Designing a minibinder against a ubiquitin-like domain

The surface this binder covers joins a helical face of leucine, alanine, tyrosine and histidine to neighbouring strands and loops, where nonpolar and charged residues mix. It belongs to a ubiquitin-like domain-containing protein from Oscillospiraceae, possibly shown here as just one domain.

Target sequence: MNSVIVTVKCKNKKDTRDLELPTDIPAKHLSSLIAYALRLDDDLTSVTSKFHLYAEPLGRVLRDDETLEDAGVWDGSILTIL

Starting binder, 63 residues: SMRRELERVLESGLSEKEKYEEMRRILERYGKREDADKIIGFAEKKGYSSRALLTMIFAVLNN

Structure prediction before any mutation:
């Protein structure tokens, strides 16, 4: 299983965390998983993503069906959860 | 450790259903019942493999 260690930032907090994340999960599911891991949300059952992932190496928000593997995100990348 | 136990289940000869059940039991034994219910339920509803489930578990609980 491929995973990547990234630094995740929350836009309204100064804190950052390093997370080991799966690279083969669509961003819409990954954003929910990250929000849960950071305790920003406790609901993994949402039909739509409440959060989006800004990928600093790409300079853009990941598309809902895009994986980290598709985007080419690598170890040490910074993702901001919006 | 919880990580080592989960990895052993993933690499076992168990069926996918049995791997899910064992991973749940391990998480419950380590006091992660609430997270186990949500993470495993999420992965099960989306049809993810036990390998993907393990990575999700690490993403949530490895901080």
């Amino acid at each position: 299983m491929n995973s990547v260690i990234v630094t995740v930032k929350c836009k309204n907090k100064k804190d950052t965390r390093d997370l080991e994340l799966p690279t083969d999960i669509p961003a819409k599911h990954l954003s929910s998983l990250i929000a849960y891991a950071l305790r920003l949300d406790d609901d993994l059952t949402s039909v739509t993503s409440k959060f989006h992932l800004y990928a600093e190496p790409l300079g853009r928000v990941l598309r809902d069906d895009e994986t980290l593997e598709d985007a080419g995100v690598w170890d040490g990348s910074i993702l901001t959860i919006l | 450790s919880m990580r080592r136990e989960l990895e052993r289940v993933l690499e076992s000869g168990l069926s996918e259903k049995e791997k899910y059940e064992e991973m749940r039991r391990i998480l419950e034994r380590y006091g992660k019942r609430e997270d186990a219910d949500k993470i495993i339920g999420f992965a099960e509803k989306k049809g993810y493999s036990s390998r993907a489930l393990l990575t999700m578990i690490f993403a949530v609980l490895n901080n």

Every structure and binding outcome here comes from computation rather than experiment. Each trial makes replacements in the parent sequence, the best binder so far. Replaced residues are always the binder's, and the partners they touch are the target's.

Problem 1. Binder K46, in helix 3, rests against target H29. Briefly: K46E and predicted binding?

Solution. Improves it greatly, and K46E joins the parent sequence. E46 still touches H29, so the likely difference is charge: a carboxylate may suit this histidine better than a positive amine does.

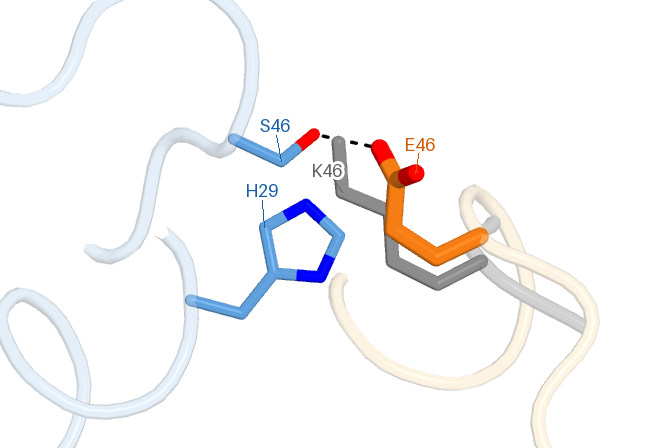
K46E, with the old side chain in gray, the new one in orange, and target H29 and S46 in blue. Here and below, any dashes link polar atoms that lie close in one sampled model; the text follows the consensus of the predictions, so the two can differ.

Problem 2. Loop residue Y48 touches target I25 and hydrogen-bonds to H29, while A59 in helix 4 meets L33. Which direction does predicted affinity move with Y48H and A59L?

Solution. Downward. H48 retains only H29, and L59 reaches L19 and A37. The binder shifts, and its D35 loses target Y36 and R39. Either replacement could be responsible.

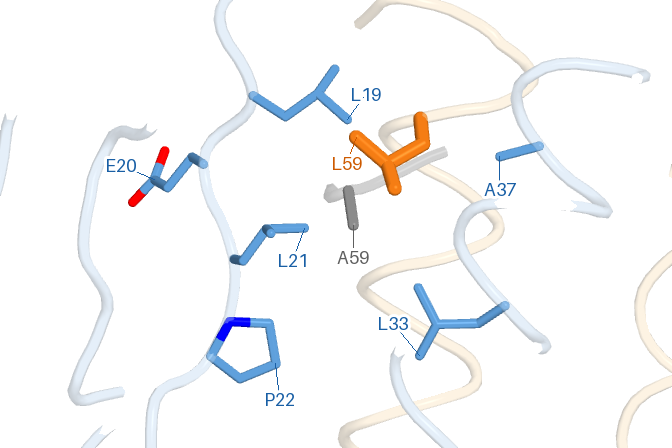
A59L near target L19, L33 and A37.

Problem 3. In helix 3, D35 hydrogen-bonds to target Y36 and forms a salt bridge with R39, while F42 touches H29 and L44. Is the D35E, F42L variant predicted to be the better binder?

Solution. No, predicted much worse. E35 touches Y36 but loses both polar links, and L42 loses L44. The longer acid may misplace its carboxylate, though its effect is not isolated.

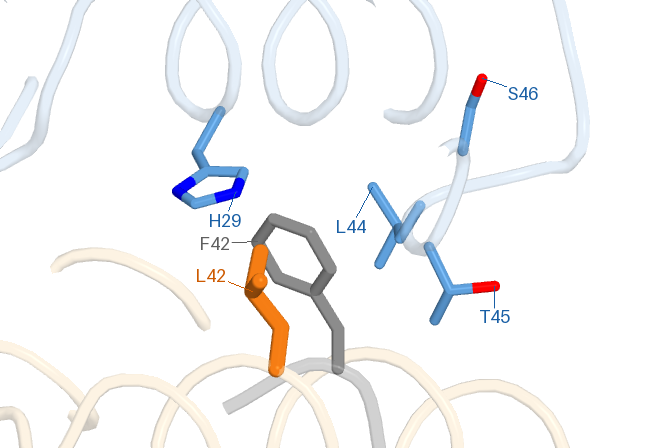
F42L beside target H29 and L44.

Problem 4. K38 in helix 3 touches target Y36 and L44 and hydrogen-bonds to the D42 backbone. M56 in helix 4 meets I25 and L33. Briefly: K38A with M56L, and modelled binding?

Solution. Impairs it severely. A38 keeps only Y36, whereas L56 keeps both partners. Losing lysine's reach and hydrogen bond is a plausible cause, but leucine's branching may also matter.

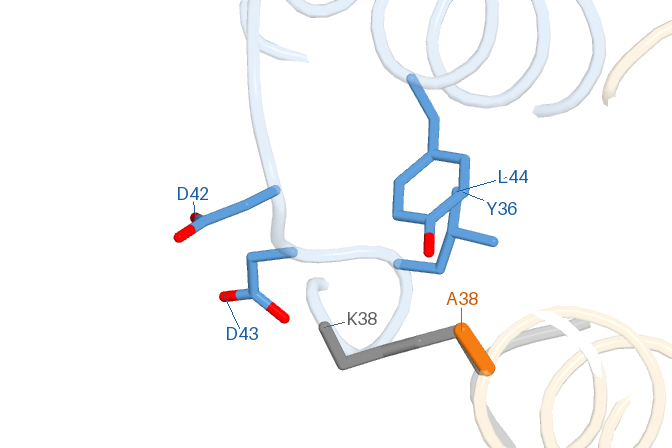
K38A near target Y36, D42 and L44.

Problem 5. In helix 3, E34 grazes target Y36, F42 touches H29 and L44, and E46 meets H29. A59 lies against L33. Which way does computed affinity move with E34Y, F42M, E46R and A59M?

Solution. Sharply downward. Y34 hydrogen-bonds to D42, R46 does so to H29, and both methionines gain nonpolar partners, yet binder V60 loses L33 and A37. Restoring positive charge at 46 or crowding at 59 may outweigh the added contacts.

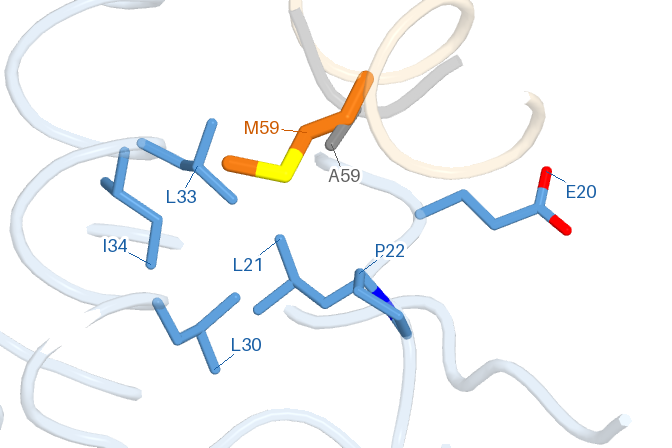
A59M among target L21, L30, L33 and I34.

Problem 6. K45 in helix 3 just reaches target V47, and V60 in helix 4 nestles against L33, Y36 and A37. Is the K45Q, V60F variant predicted to bind better?

Solution. No, predicted far worse, with no reliable bound arrangement. Phenylalanine may be too large for valine's site, although K45Q cannot be excluded.

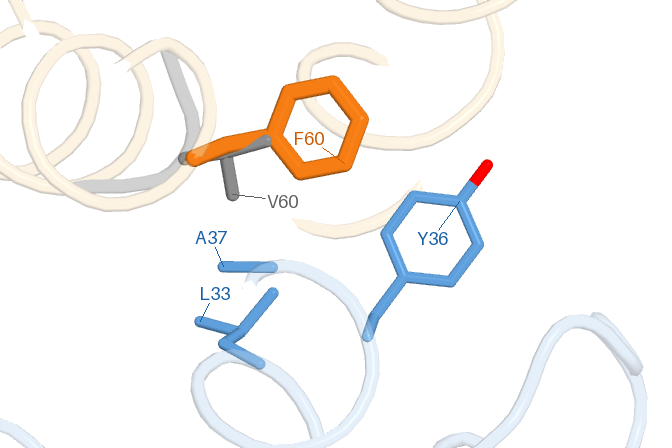
V60F beside target L33, Y36 and A37.

Problem 7. Binder A59 touches target L33. Briefly: A59W and expected binding?

Solution. Impairs it greatly, and the binder can no longer be placed with confidence. Leucine and methionine here also appeared in poorer designs, suggesting that this position has little room to spare.

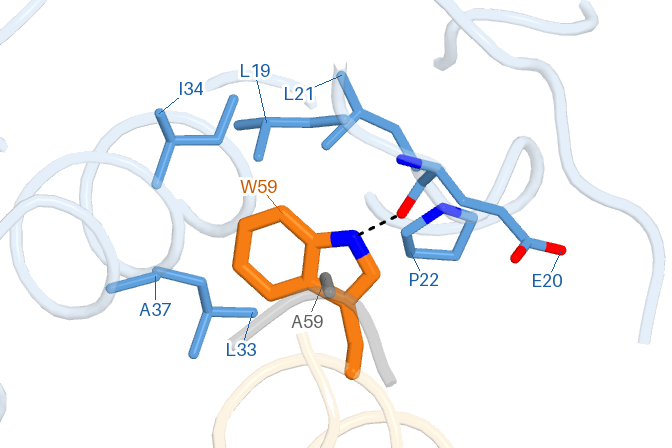
A59W near target L19, L21 and L33.

Problem 8. D35 bonds to target Y36 and R39, Y48 meets I25 and H29, M56 touches I25 and L33, and F58 in helix 4 skims E20. Where does predicted affinity go with D35E, Y48F, M56P and F58I?

Solution. Far downward, leaving no dependable complex to inspect. Proline lacks the backbone hydrogen that a helix needs, so M56P is a natural suspect, but the replacements cannot be separated.

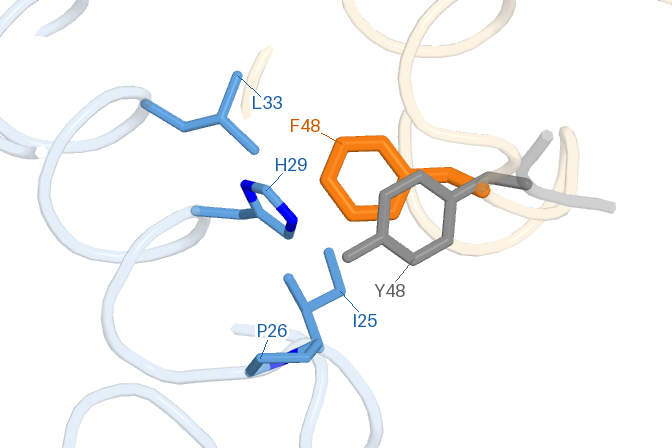
Y48F near target I25, P26 and H29.

Problem 9. G41 in helix 3 has no consistent partner. E46 touches target H29, Y48 meets I25 and H29, and M56 meets I25 and L33. Is the G41A, E46M, Y48L, M56F variant predicted to be the better binder?

Solution. No, predicted much worse. The binder shifts, with M46 on I25 and H29, L48 on P22 and I25, and F56 on L21, L33 and A37. A41 still lacks a partner. Removing the acid at 46 and the ring at 48 may both contribute.

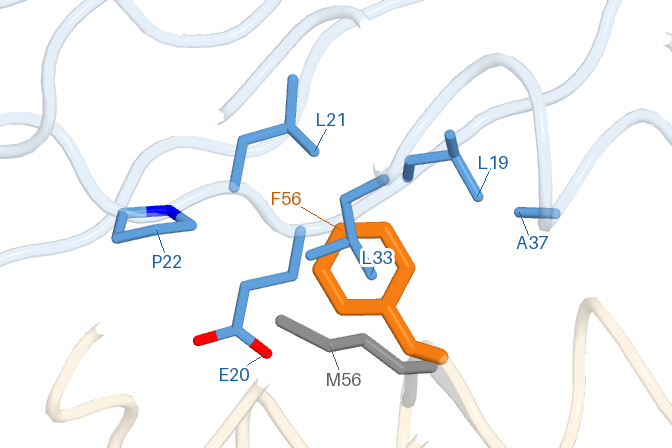
M56F near target L21, L33 and A37, with the old binder laid onto the new pose.

Problem 10. F42 leans on target H29 and L44, and R51 in helix 4 brushes M1. Briefly: F42L with R51N, and predicted binding?

Solution. Improves it, and both enter the parent sequence. L42 keeps both partners and N51 settles against M1. The hydrogen bond to target H29 passes from binder Y48 to E46, while Y48 gains target P26. Smaller side chains may allow a closer fit. F42L also appeared in trial 3, which casts more suspicion on D35E there.

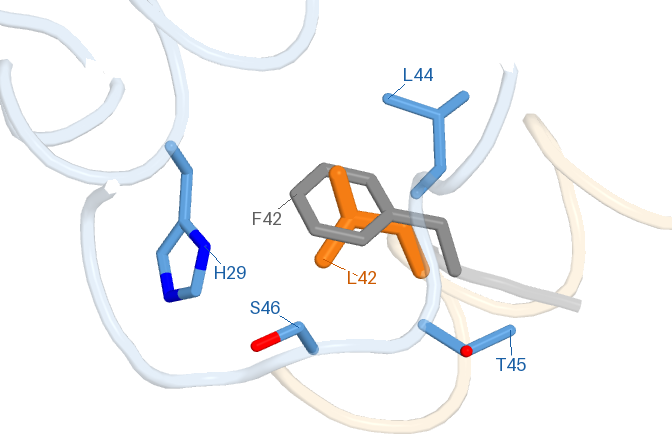
F42L with target H29, L44 and T45.

Problem 11. K38 touches target Y36 and L44 and bonds to the D42 backbone. The terminal N63 grazes R17, D18 and L19. Which direction does modelled affinity move with K38F and N63Y?

Solution. Steeply downward, and no trustworthy placement emerges. Like alanine earlier, phenylalanine cannot supply lysine's hydrogen bond, though neither trial changes position 38 alone.

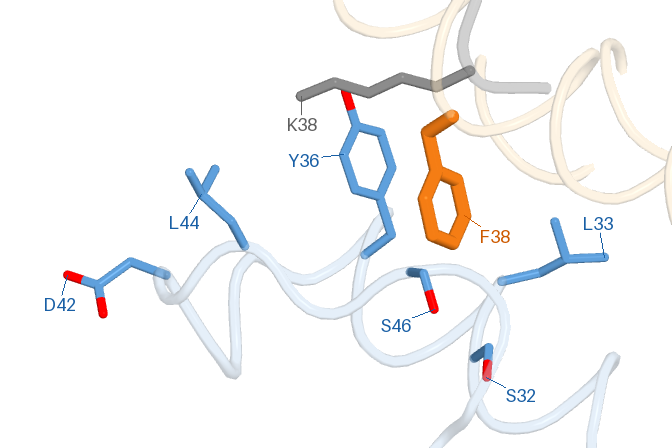
K38F near target Y36, D42 and L44.

Problem 12. Y48 now lies against target I25 and P26. Is the Y48N variant predicted to be the better binder?

Solution. No, predicted far worse. N48 hardly reaches I25, and binder M56 loses that partner too. A short polar side chain probably leaves this nonpolar patch poorly covered.

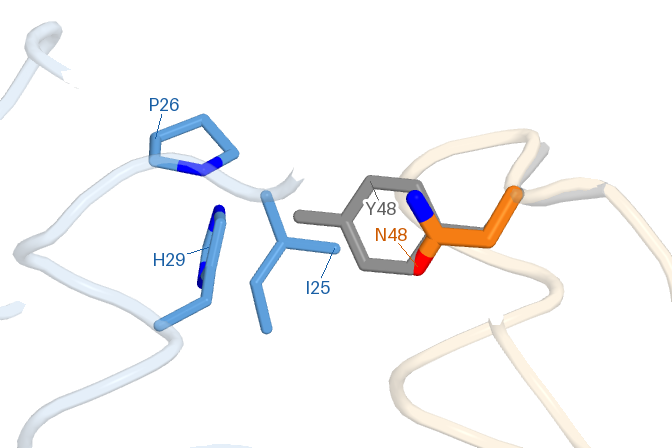
Y48N beside target I25, P26 and H29.

Problem 13. The parent sequence still has Y48 against target I25 and P26. Briefly: Y48F and computed binding?

Solution. Improves it, and Y48F is carried forward. F48 touches I25, P26 and also H29. Tyrosine was no longer hydrogen-bonded to H29, so dropping its hydroxyl probably costs little and lets the ring fit better. In trial 8, the accompanying replacements or the different parent sequence may have hidden this benefit.

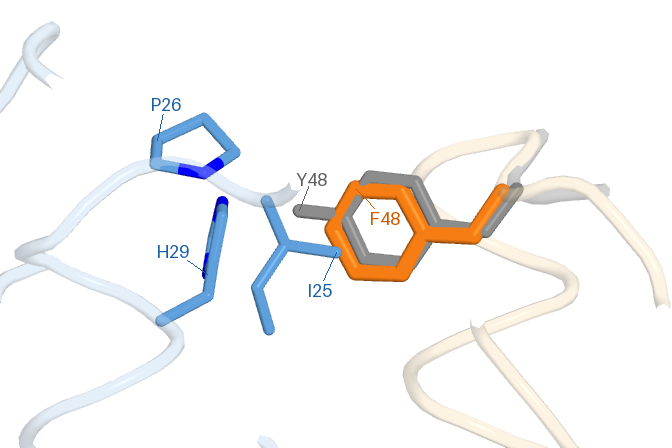
Y48F beside target I25, P26 and H29.

Problem 14. F48 spans target I25, P26 and H29. Which direction does predicted affinity move with F48I?

Solution. Downward. I48 retains only I25. Being nonpolar seems insufficient here, since a flat ring covers ground that a shorter, branched side chain misses.

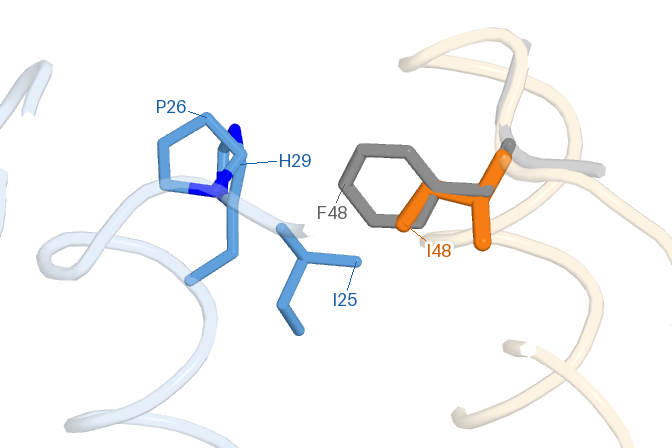
F48I beside target I25, P26 and H29.

Problem 15. L42 touches target H29, and K45 now hydrogen-bonds to the T45 backbone. Is the L42F, K45R variant expected to bind better?

Solution. No, predicted much worse. F42 adds L44 and R45 bonds to that residue's backbone, but binder K38, F48 and V60 lose target L44, P26 and L33, respectively. The larger pair may disturb the surrounding fit.

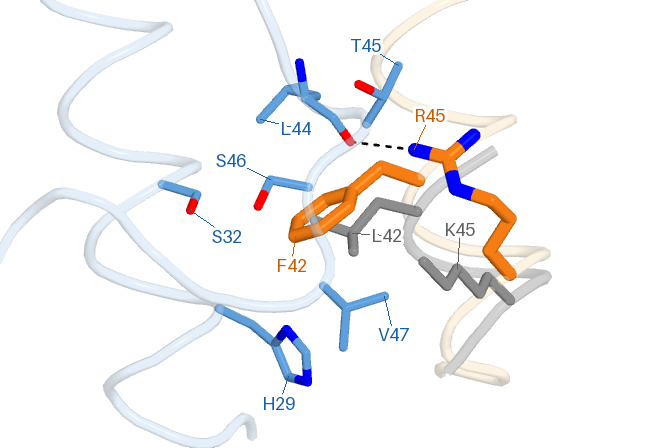
L42F and K45R near target H29, L44 and T45.

Problem 16. T55 in helix 4 rests on target M1, E20, L21 and P22. Briefly: T55I and predicted binding?

Solution. Essentially no effect, so the parent sequence stays. I55 trades M1 for S3 and keeps the other partners, suggesting that threonine's hydroxyl is dispensable.

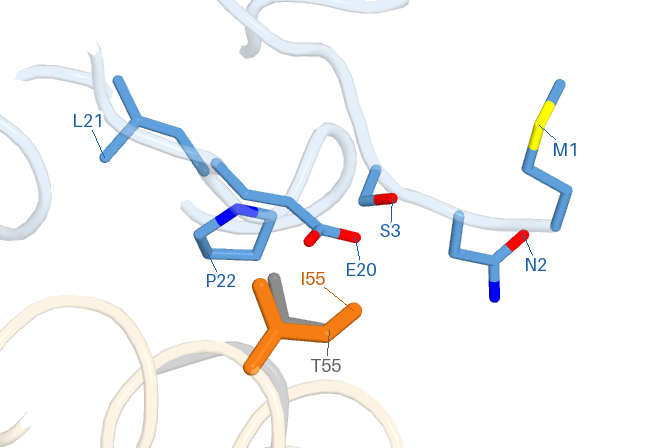
T55I among target S3, E20, L21 and P22.

Problem 17. I39 in helix 3 grazes target L44, L42 touches H29, T55 covers M1 and E20 through P22, and N63 meets L19. Which way does computed affinity move with I39L, L42F, T55V and N63W?

Solution. Sharply downward. L39 and F42 both contact L44, V55 adds S3, and W63 finds no lasting partner. As in trial 15, binder K38 loses target L44, hinting that F42 competes for that space, though the other replacements may contribute.

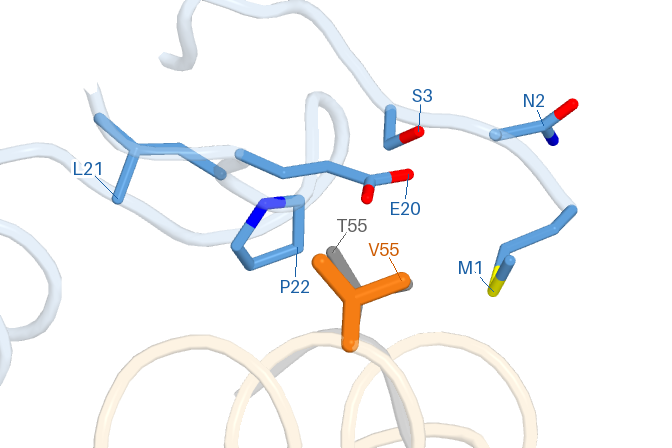
T55V among target M1, S3, E20, L21 and P22.

Problem 18. V60 sits against target L33, Y36 and A37. Is the V60W variant predicted to be the better binder?

Solution. No, predicted far worse, with no credible bound structure. Together with the earlier V60F design, this suggests that a large ring cannot fit against the target helix here.

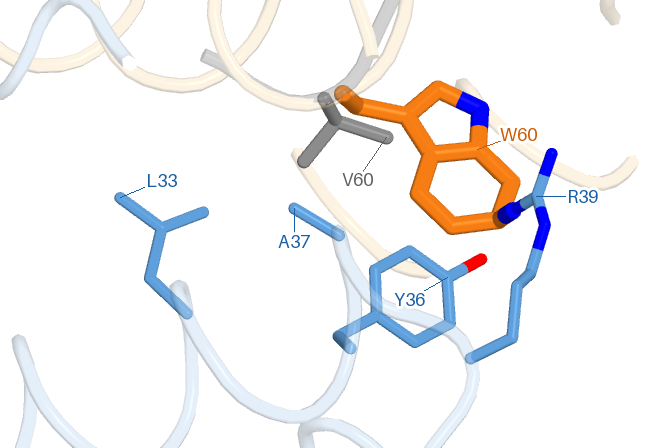
V60W beside target L33, Y36 and A37.

Problem 19. L10 in helix 1 and M23 in helix 2 make no regular contact with the target. T55 covers target M1 and E20 through P22, and F58 touches M1. Briefly: L10D, M23F, T55I and F58R, and predicted binding?

Solution. Together they improve it, and all are kept. I55 touches N2, S3 and E20 through P22, and binder N51 gains a hydrogen bond to target N2. D10, F23 and R58 have no stable partners. T55I alone changed little, and the contacts do not settle what drives the gain.

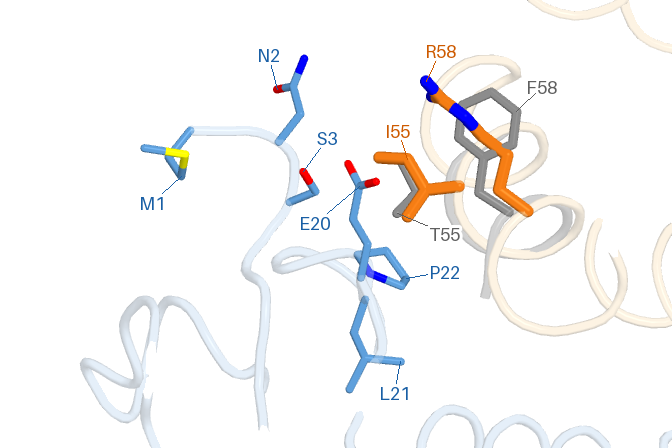
T55I and F58R near target N2, S3, E20 and P22.

The best design carries L10D, M23F, F42L, K46E, Y48F, R51N, T55I and F58R. It is predicted to bind far better than the start, with a confidently modelled interface.

Final sequence: SMRRELERVDESGLSEKEKYEEFRRILERYGKREDADKIIGLAEKEGFSSNALLIMIRAVLNN

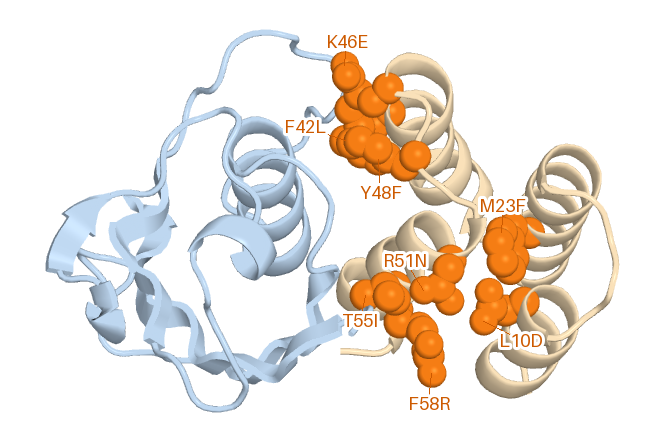
The final complex, with the target in pale blue, the binder in pale orange, and side chains that differ from the start as orange spheres.

The predictions favor a binder that engages this target through helix 3, helix 4 and the loop between them. The clearest preferences are glutamate at 46, beside target H29, and phenylalanine at 48, across I25, P26 and H29. Small nonpolar residues, A59 and V60, suit the target helix around L33. Position 55 accepts threonine or isoleucine against target E20 through P22.

On less direct evidence, from combined replacements, the predictions also favor D35 bonding to target Y36, K38 reaching the D42 backbone, L42 against H29, N51 near N2 and M56 on L33. They disfavor large rings at 59 or 60 and short or branched side chains at 48, and probably positive charge at 46 and proline within helix 4.